Q: The target is Armadillo repeat-containing protein 6-like, from Amniota.

Target sequence: FTDDCSVLSEICATLARLSVRNEFCQEIMDLGGLNFIVALLADCIDHQELVKHVLSAIRAIAGNDDVKDAIVNAGGTDLIILAMSRHLGNPQVCEQSCAALCMLALRKPENCRVIMEGGGALAALQAMKTHPKEVAVQVMSLFPYWDHSSFHAF

Starting nanobody, numbered sequentially along the chain: QVQLQESGGGLVQAGGSLRLSCAASGSTSNIIFMGWYRQAPGKEREQVAGITRHGGTIYADSVKGRFTISRDNDTVYLQMNSLKPEDTAVYYCAANAYGFDGGGGRRDYWGQGTQVTVSS

Backbone model:
Amino acid sequence: FTDDCSVLSEICATLARLSVRNEFCQEIMDLGGLNFIVALLADCIDHQELVKHVLSAIRAIAGNDDVKDAIVNAGGTDLIILAMSRHLGNPQVCEQSCAALCMLALRKPENCRVIMEGGGALAALQAMKTHPKEVAVQVMSLFPYWDHSSFHAF
Amino acid sequence: QVQLQESGGGLVQAGGSLRLSCAASGSTSNIIFMGWYRQAPGKEREQVAGITRHGGTIYADSVKGRFTISRDNDTVYLQMNSLKPEDTAVYYCAANAYGFDGGGGRRDYWGQGTQVTVSS
């Protein structure tokens, strides 16, 4: 099932492209597509290359404010934090994870609180410490939502 | 420091059930994931099931539909039904945490392991 990386990657890309339009986002949610992408993250959590593609798709989908909460409610933020922990040595996984968390939290204070409760700020700090020369990791980990939402949430 | 205390292993006939428990104590507030790994003789340790802080679950394909993980506060349970001889292994409770209290970085905690033996 998870051995077919190219097919699964294309499915992720297709879901991301469809979710750009609000009417397709609602149809994707009604068909369980957001639950599918989150379940795929769980199933491939230790597959370094597939995880990068899944995180990239979640990041793209999280750009849509109407579906952010569904990703969080399906357990997506905890799994992103876990993926970052398990692939801490991979700067691309860390970058995509931080970016996905940032997008899920943007303009969504309750999502920021859920991310903080799940260890997201600590995970981002560790990614920065592990990859001090990777500008993309540093930029995504310092994104303003950590600064504002963290203080307000607590 | 997190301490993990496992219980519930033992000997059971094929088709039977066991319930494993793992209680976490100590500095548990930064745990992001708790779960079970197993290691059969001559094999590498593999993840069996796990649960995240907000209740998301992970299962190995080999145990889906037969094993159920759940959590009550800092105690995690693994209900193992329809056990097969292939499930015979030492089962380890594990926790992943991030430390903010000067330890730096990710911290992994392991229990001592509990033997599960499934006889035909």
């Amino acid at each position: 099932f998870t051995d077919d990386c190219s097919v699964l990657s294309e499915i992720c890309a297709t879901l991301a492209r469809l979710s750009v339009r609000n009417e397709f986002c609602q149809e994707i949610m009604d068909l369980g597509g957001l639950n599918f992408i989150v379940a795929l993250l769980a199933d491939c959590i230790d597959h370094q290359e597939l995880v990068k593609h899944v995180l990239s798709a979640i990041r793209a989908i999280a750009g849509n404010d109407d579906v952010k909460d569904a990703i969080v409610n399906a357990g997506g933020t905890d799994l992103i934090i876990l993926a970052m922990s398990r692939h801490l040595g991979n700067p691309q996984v860390c970058e995509q994870s931080c970016a996905a968390l940032c997008m899920l939290a943007l303009r969504k204070p309750e999502n920021c609180r859920v991310i903080m409760e799940g260890g997201g700020a600590l995970a981002a700090l560790q990614a920065m410490k592990t990859h001090p020369k990777e500008v993309a990791v540093q930029v995504m980990s310092l994104f303003p939502y950590w600064d504002h939402s963290s203080f307000h949430a607590f | 420091q997190v301490q993990l205390q496992e219980s519930g292993g033992g000997l059971v006939q094929a088709g039977g059930s066991l319930r494993l428990s793992c209680a976490a104590s100590g500095s548990t507030s930064n745990i992001i994931f708790m779960g079970w790994y197993r290691q059969a003789p001559g094999k590498e340790r593999e993840q069996v099931a796990g649960i995240t802080r907000h209740g998301g679950t992970i299962y190995a394909d080999s145990v889906k539909g037969r094993f159920t993980i759940s959590r009550d506060n800092d105690t995690v349970y693994l209900q193992m039904n329809s056990l097969k001889p292939e499930d015979t292994a030492v089962y380890y409770c594990a926790a992943n945490a991030y430390g903010f209290d000067g330890g730096g970085g990710r911290r992994d905690y392991w229990g001592q392991g509990t033997q599960v033996t499934v006889s035909s």

A: All structures and outcomes here are computed by a model, not measured in an assay.

Q: The binder's Y98, in CDR3, hydrogen-bonds to the backbone of target S85 and lies against L122, A123 and Q126. Should I worry that Y98→L might wreck binding?

A: No, it is predicted to enhance binding, and this becomes the working design. Leucine gives up the hydrogen bond but keeps the other three contacts and adds target G119. This largely nonpolar patch probably favors close packing over a hydroxyl group.

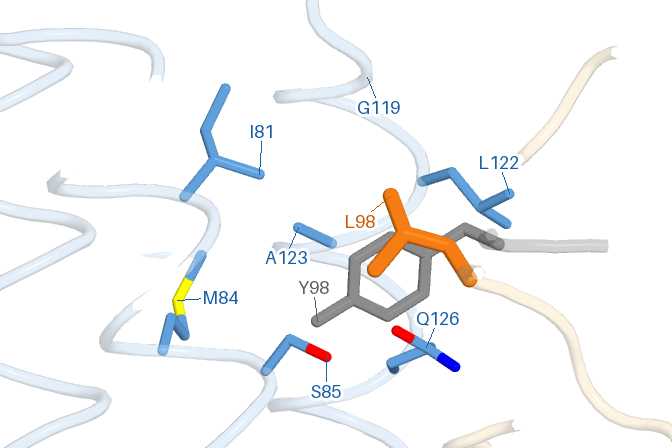
Y98→L near target S85, G119, L122 and A123, with the old side chain gray, the new one orange and target residues blue. Each close-up shows one of several predicted models, with close polar atoms joined by dashes; the discussion ignores those that don't recur across predictions.

Q: Also in CDR3, N96 touches target L82 and hydrogen-bonds to R86, while F100 meets L122, L125, Q126 and K129. How would N96→E/F100→W change engagement?

A: It strengthens predicted engagement, so both mutations carry forward. Glutamate forms a salt bridge with target R86, tryptophan rests on L122, and binder I58 gains target I45. The charge pairing is a plausible cause, though neither mutation appears alone.

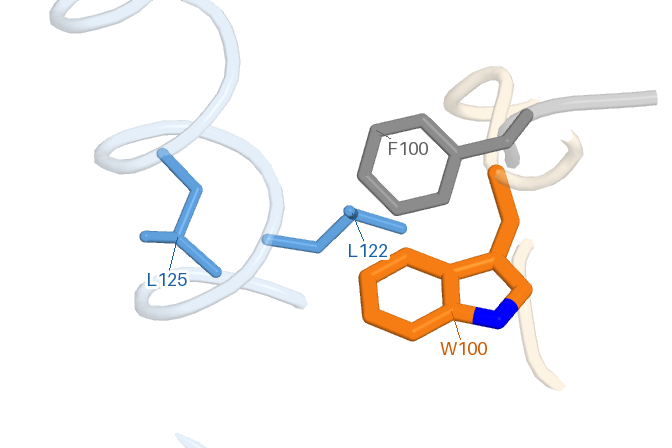
F100→W by target L122 and L125, with the old binder overlaid on the new pose.

Q: Does E96→L, replacing that salt-bridge partner of target R86, reduce affinity?

A: Yes, predicted affinity falls sharply, and E96 stays. Leucine only grazes target L82 and S85, and binder positions 32, 58 and 98 each lose a contact. It apparently gives up the charge pair without supplying useful packing in return.

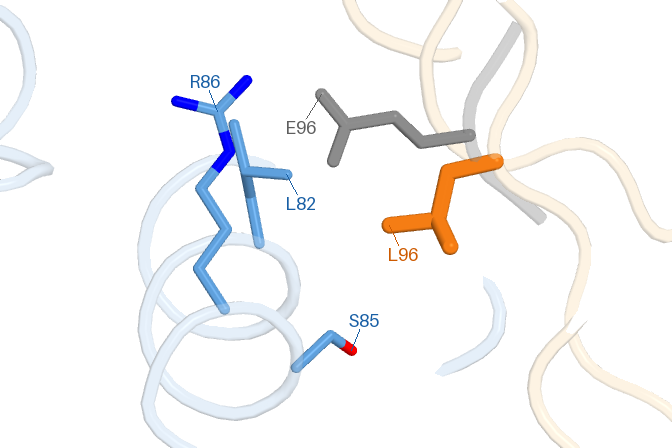
E96→L beside target L82, S85 and R86.

Q: I32 in CDR1 sits against target I81 and L82, and R106 in CDR3 lies against the like-charged target R86. Does I32→P/R106→S give better affinity than the working design?

A: No, predicted affinity is far poorer. Proline leaves that hydrophobic pair and just brushes target G118, while serine hardly reaches S85 and R86. Any relief from charge repulsion seems outweighed by lost packing or a distorted CDR1.

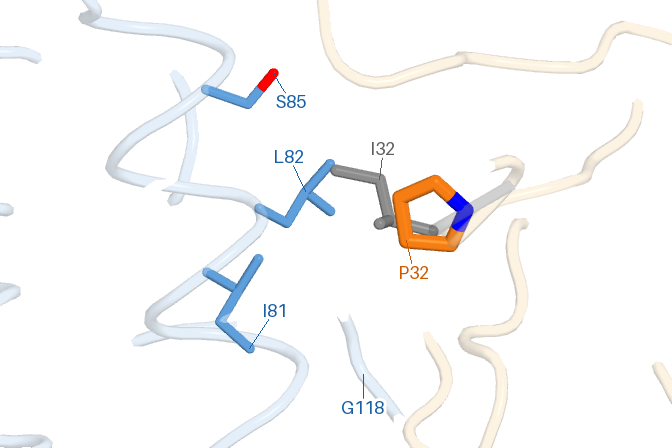
I32→P near target I81, L82 and G118.

Q: I58 in CDR2 covers target A42, I45 and L79. Say whether I58→P hurts or helps.

A: It hurts predicted binding badly. Proline keeps only a faint touch on target A42. It probably cannot span this hydrophobic patch, and its ring may also disturb the binder's backbone.

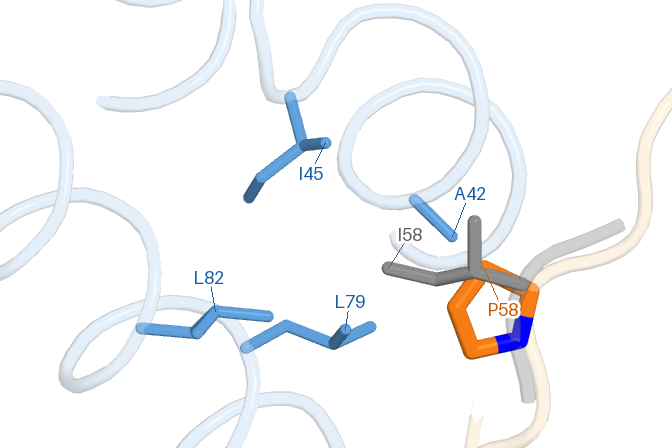
I58→P beside target A42, I45 and L79.

Q: I32→P/G105→V again replaces the contact with target I81 and L82, along with a CDR3 glycine that skims L88 and Q126. Should I fear for binding?

A: Yes, binding is predicted to worsen greatly. Proline again only brushes target G118, and valine barely reaches Q126. Binder F33 gains target R86, but I58 loses A42. Two poor mutants sharing P32 cast suspicion on it, without isolating it.

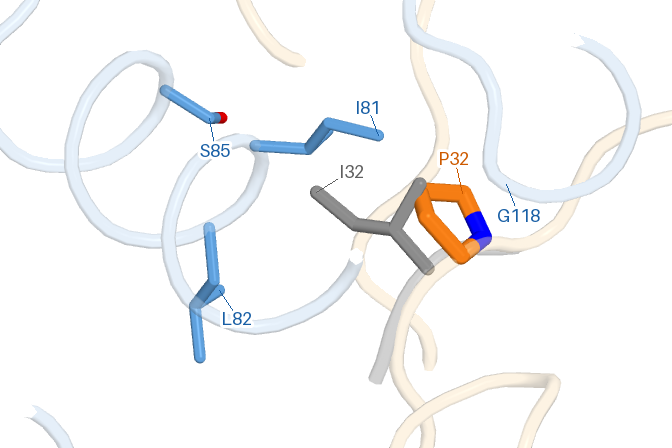
I32→P alongside target I81, L82 and G118.

Q: L98 now contacts target G119, L122 and A123. How would L98→V change engagement?

A: Predicted engagement is about unchanged, so leucine stays. Valine loses target G119 but holds L122 and A123, which suggests a smaller hydrophobic side chain is enough.

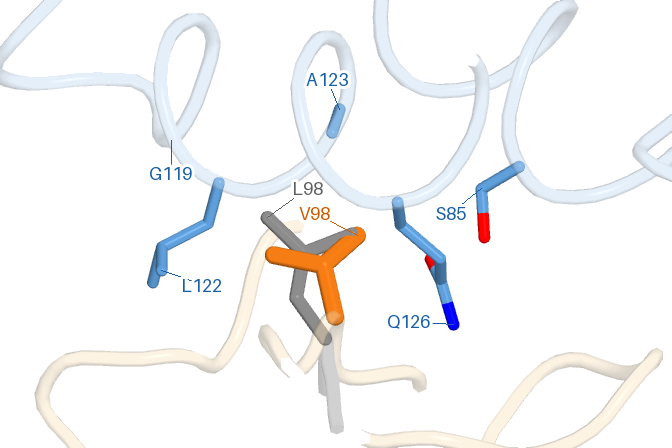
L98→V near target G119, L122 and A123.

Q: Does L98→K, at that same patch, reduce affinity?

A: Yes, the prediction is plainly weaker. Lysine touches target S85 and A123 and hydrogen-bonds to Q126, but leaves G119 and L122, while binder I32 loses target I81. A hydrogen bond seems poor compensation for bringing charge to a nonpolar surface.

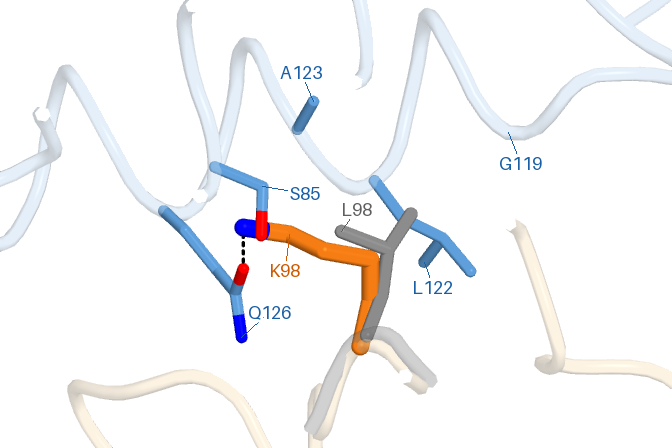
L98→K among target S85, L122, A123 and Q126.

Q: F33 in CDR1 rests on target L82, and E96 pairs with R86. Does F33→L/E96→W beat the working design's affinity?

A: No, predicted affinity is about equal, and neither is kept. The pose shifts, with leucine on target L79 and L82 and tryptophan on L82. Binder framework residue Q47 loses its hydrogen bond to R86 and I58 loses A42 and I45, but contacts form with target D43, G75 and D78. New packing may offset the missing salt bridge, so that pairing isn't indispensable.

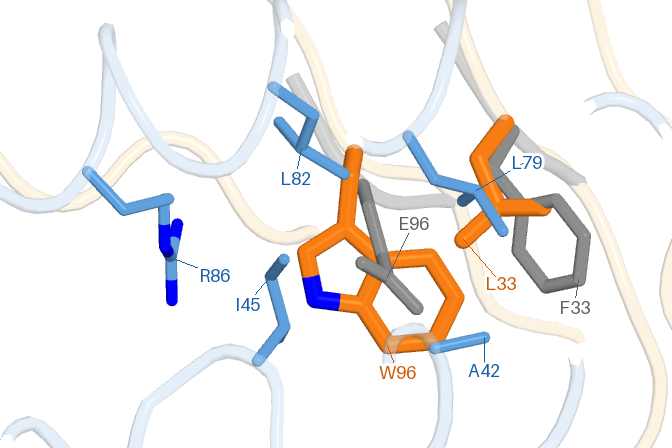
F33→L/E96→W near target L79, L82 and R86, with the old binder overlaid on the new pose.

Q: L98 is still on target G119, L122 and A123, and R106 against R86. Does L98→W/R106→Y hurt or help?

A: Neither, by prediction, so the working design stands. Tryptophan hydrogen-bonds to target S85 and spreads over L88, L122, A123 and Q126, while tyrosine lies on S85 and R86. Those gains may be cancelled by binder I32 losing target I81 and binder G99 losing its backbone hydrogen bond to Q126.

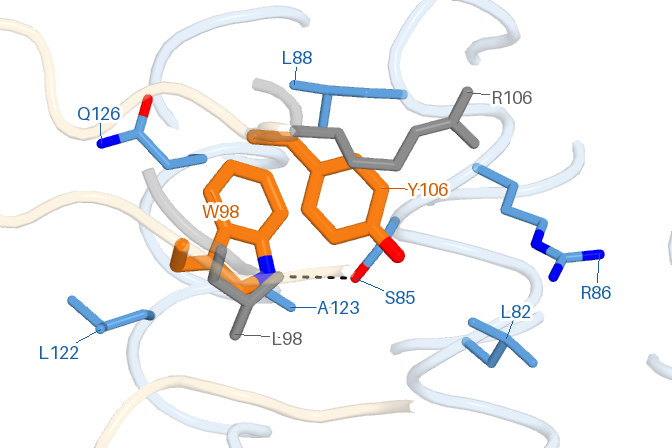
L98→W/R106→Y around target S85, R86, L88 and L122.

Q: G56 in CDR2 makes no steady contact, and E96 has its salt bridge to target R86. Might G56→V/E96→D wreck binding?

A: No, it should enhance it, according to the model, and this is the new working design. Valine reaches target G75 and L79, while aspartate keeps the salt bridge and adds L82. Binder F33, R53 and L98 gain target R86, G118 and Q126, respectively. Filling empty space and shortening the acid could both contribute.

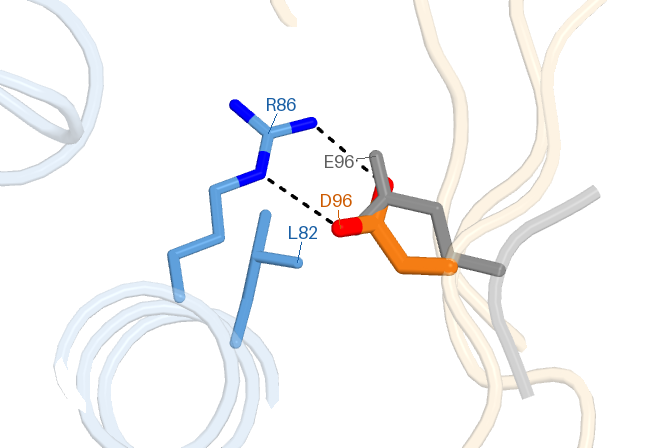
E96→D beside target L82 and R86.

Q: T52 in CDR2 touches and hydrogen-bonds to target D78, and G104 in CDR3 skims L88 and T130. How would T52→S/G104→S change engagement?

A: It leaves predicted engagement about the same, and isn't adopted. S52 keeps both interactions with target D78, suggesting the hydroxyl matters more than the methyl group. S104 finds no steady partner.

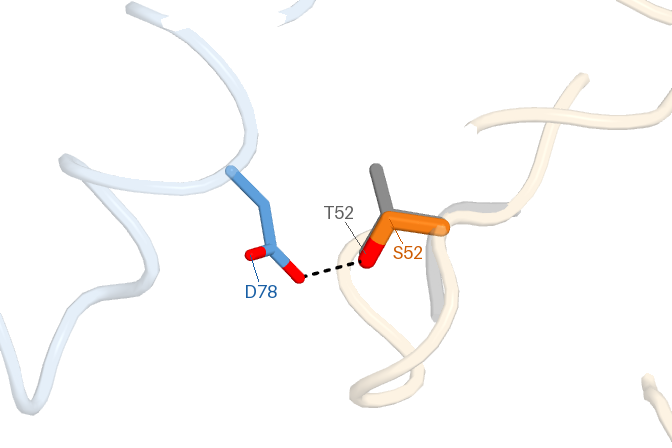
T52→S beside target D78.

Q: N30 in CDR1 grazes target L122, while L98 meets G119, L122, A123 and Q126. Does N30→G/L98→F reduce affinity?

A: No, predicted affinity holds about level, so nothing is carried forward. Glycine still grazes target L122. Phenylalanine trades G119 for M84, S85 and L88, while binder F33 loses target R86 and W100 loses K129. The site seems to accept a ring without rewarding it.

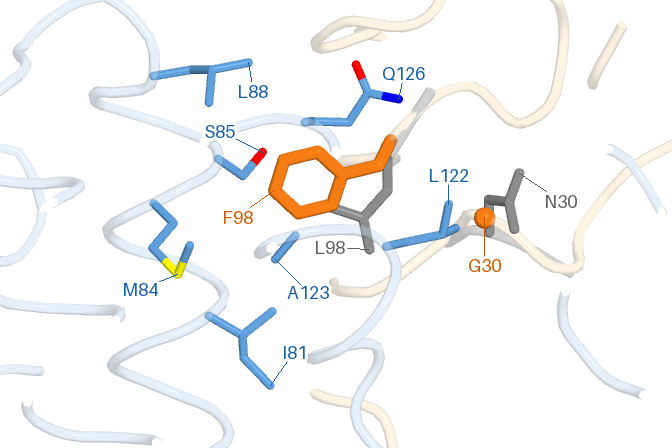
L98→F/N30→G near target M84, S85, L88 and L122.

Q: I58 covers target A42, I45 and L79, and L98 the patch around L122. Does I58→Y/L98→K improve on the working design's affinity?

A: No, it is predicted to be far poorer. The model cannot place this binder reliably, so contacts offer no explanation. Lysine was already unfavorable alone, and tyrosine may add to the problem.

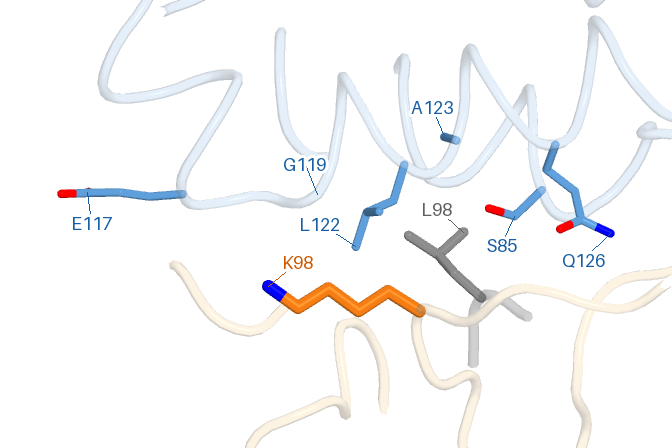
L98→K with target G119, L122, A123 and Q126.

Q: F33 lies on target L82 and R86, and I58 on A42, I45 and L79. Say whether F33→V/I58→F hurts or helps.

A: It hurts predicted binding severely. Valine scarcely reaches target L79 and L82, phenylalanine sits on A42 and D43 instead of I45 and L79, and binder H54 loses its hydrogen bond to target E117. Poorer hydrophobic fit at either position could be responsible.

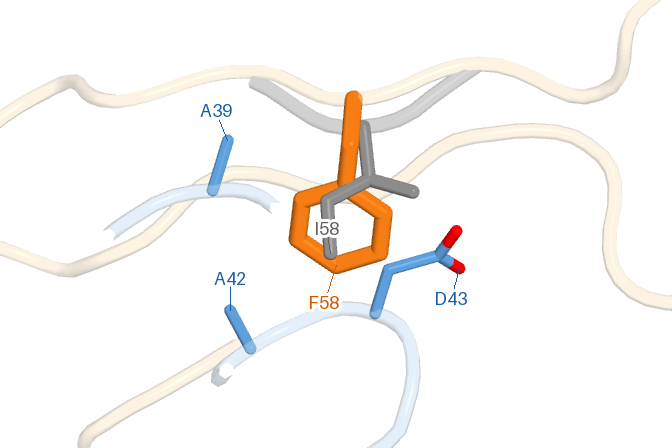
I58→F near target A39, A42 and D43, with the old binder overlaid on the new pose.

Q: I32 leans on target I81 and L82, and G104 skims L88 and T130. Should I worry about I32→G/G104→V?

A: Yes, predicted binding drops steeply. Valine meets target Q126, but glycine makes no steady contact. Binder I58 loses target L79, and D96 loses both L82 and its salt bridge. I32 may help seat the whole interface, though valine could share the blame.

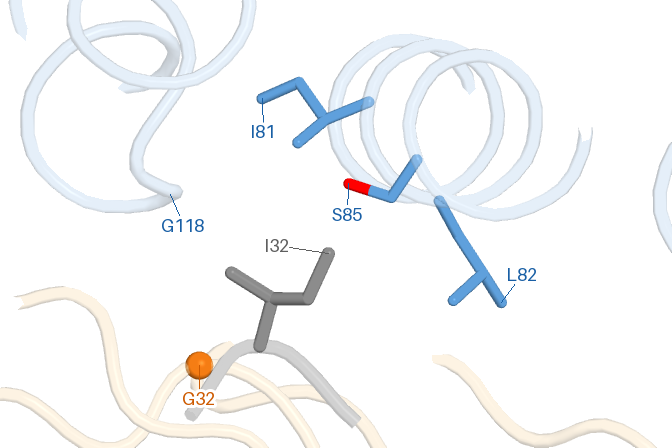
I32→G near target I81 and L82.

Q: F33 and D96 both contact target L82 and R86, the aspartate through a salt bridge. How would F33→H/D96→S change engagement?

A: It plainly weakens predicted engagement. Histidine keeps only target L82, serine has no steady contact, and binder I32 and I58 lose target I81 and A42. As with leucine at 96, the charge pair disappears with nothing apparent to replace it, although histidine may also cost something.

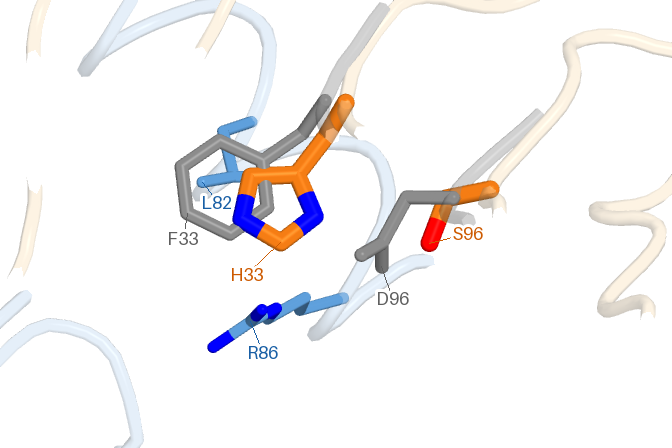
F33→H/D96→S beside target L82 and R86.

Q: R53 in CDR2 hydrogen-bonds to the backbone of target E117 and touches G118, while L98 meets G119, L122, A123 and Q126. Does R53→Y/L98→V reduce affinity?

A: No, predicted affinity is about the same, and the working design stands. Tyrosine lies against target E117 and G118, perhaps substituting packing for the hydrogen bond. Valine again holds L122 and A123.

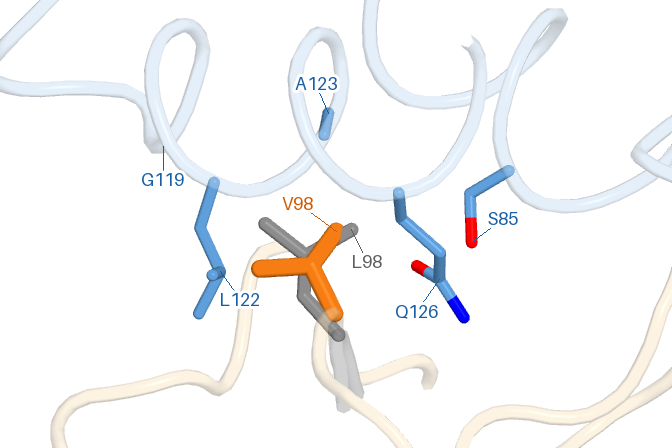
L98→V near target G119, L122, A123 and Q126.

Q: Which design is best overall?

A: The one carrying G56→V/N96→D/Y98→L/F100→W. It is predicted to bind far better than the start, with a confidently modelled interface.

Final sequence: QVQLQESGGGLVQAGGSLRLSCAASGSTSNIIFMGWYRQAPGKEREQVAGITRHGVTIYADSVKGRFTISRDNDTVYLQMNSLKPEDTAVYYCAADALGWDGGGGRRDYWGQGTQVTVSS

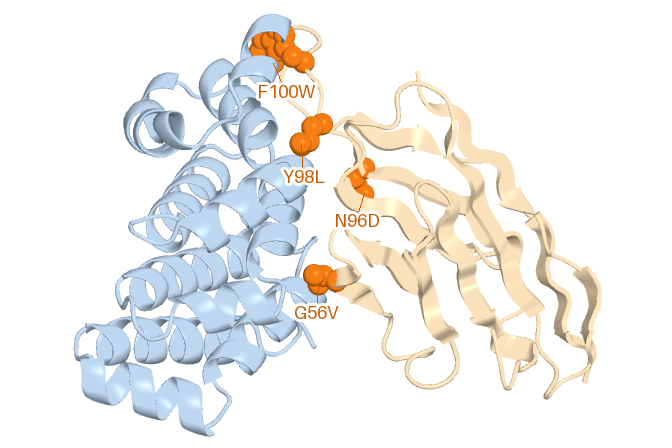
The final complex, with the target pale blue, the binder pale orange and side chains that differ from the start as orange spheres.

Q: What does this target want from a binder?

A: The predictions favor hydrophobic coverage of its helices. Binder I32 and F33 cover target I81 and L82, I58 spans A42, I45 and L79, and V56 adds G75 and L79. Binder position 98 suits a nonpolar side chain against target L122 and A123. Leucine serves well, valine is comparable, and phenylalanine or tryptophan is tolerated in paired mutations.

Around that core, they favor an acid at binder 96 facing target R86, and a hydroxyl at 52 facing target D78. Binder H54, never varied, hydrogen-bonds to target D78 and E117. Binder positions 30 and 53 appear more forgiving.

The predictions argue against proline at binder 58, lysine at 98, and removing the acid at 96 without compensating packing. From paired mutations only, they also discourage aromatic rings at 58, valine or histidine at 33, and proline or glycine at 32.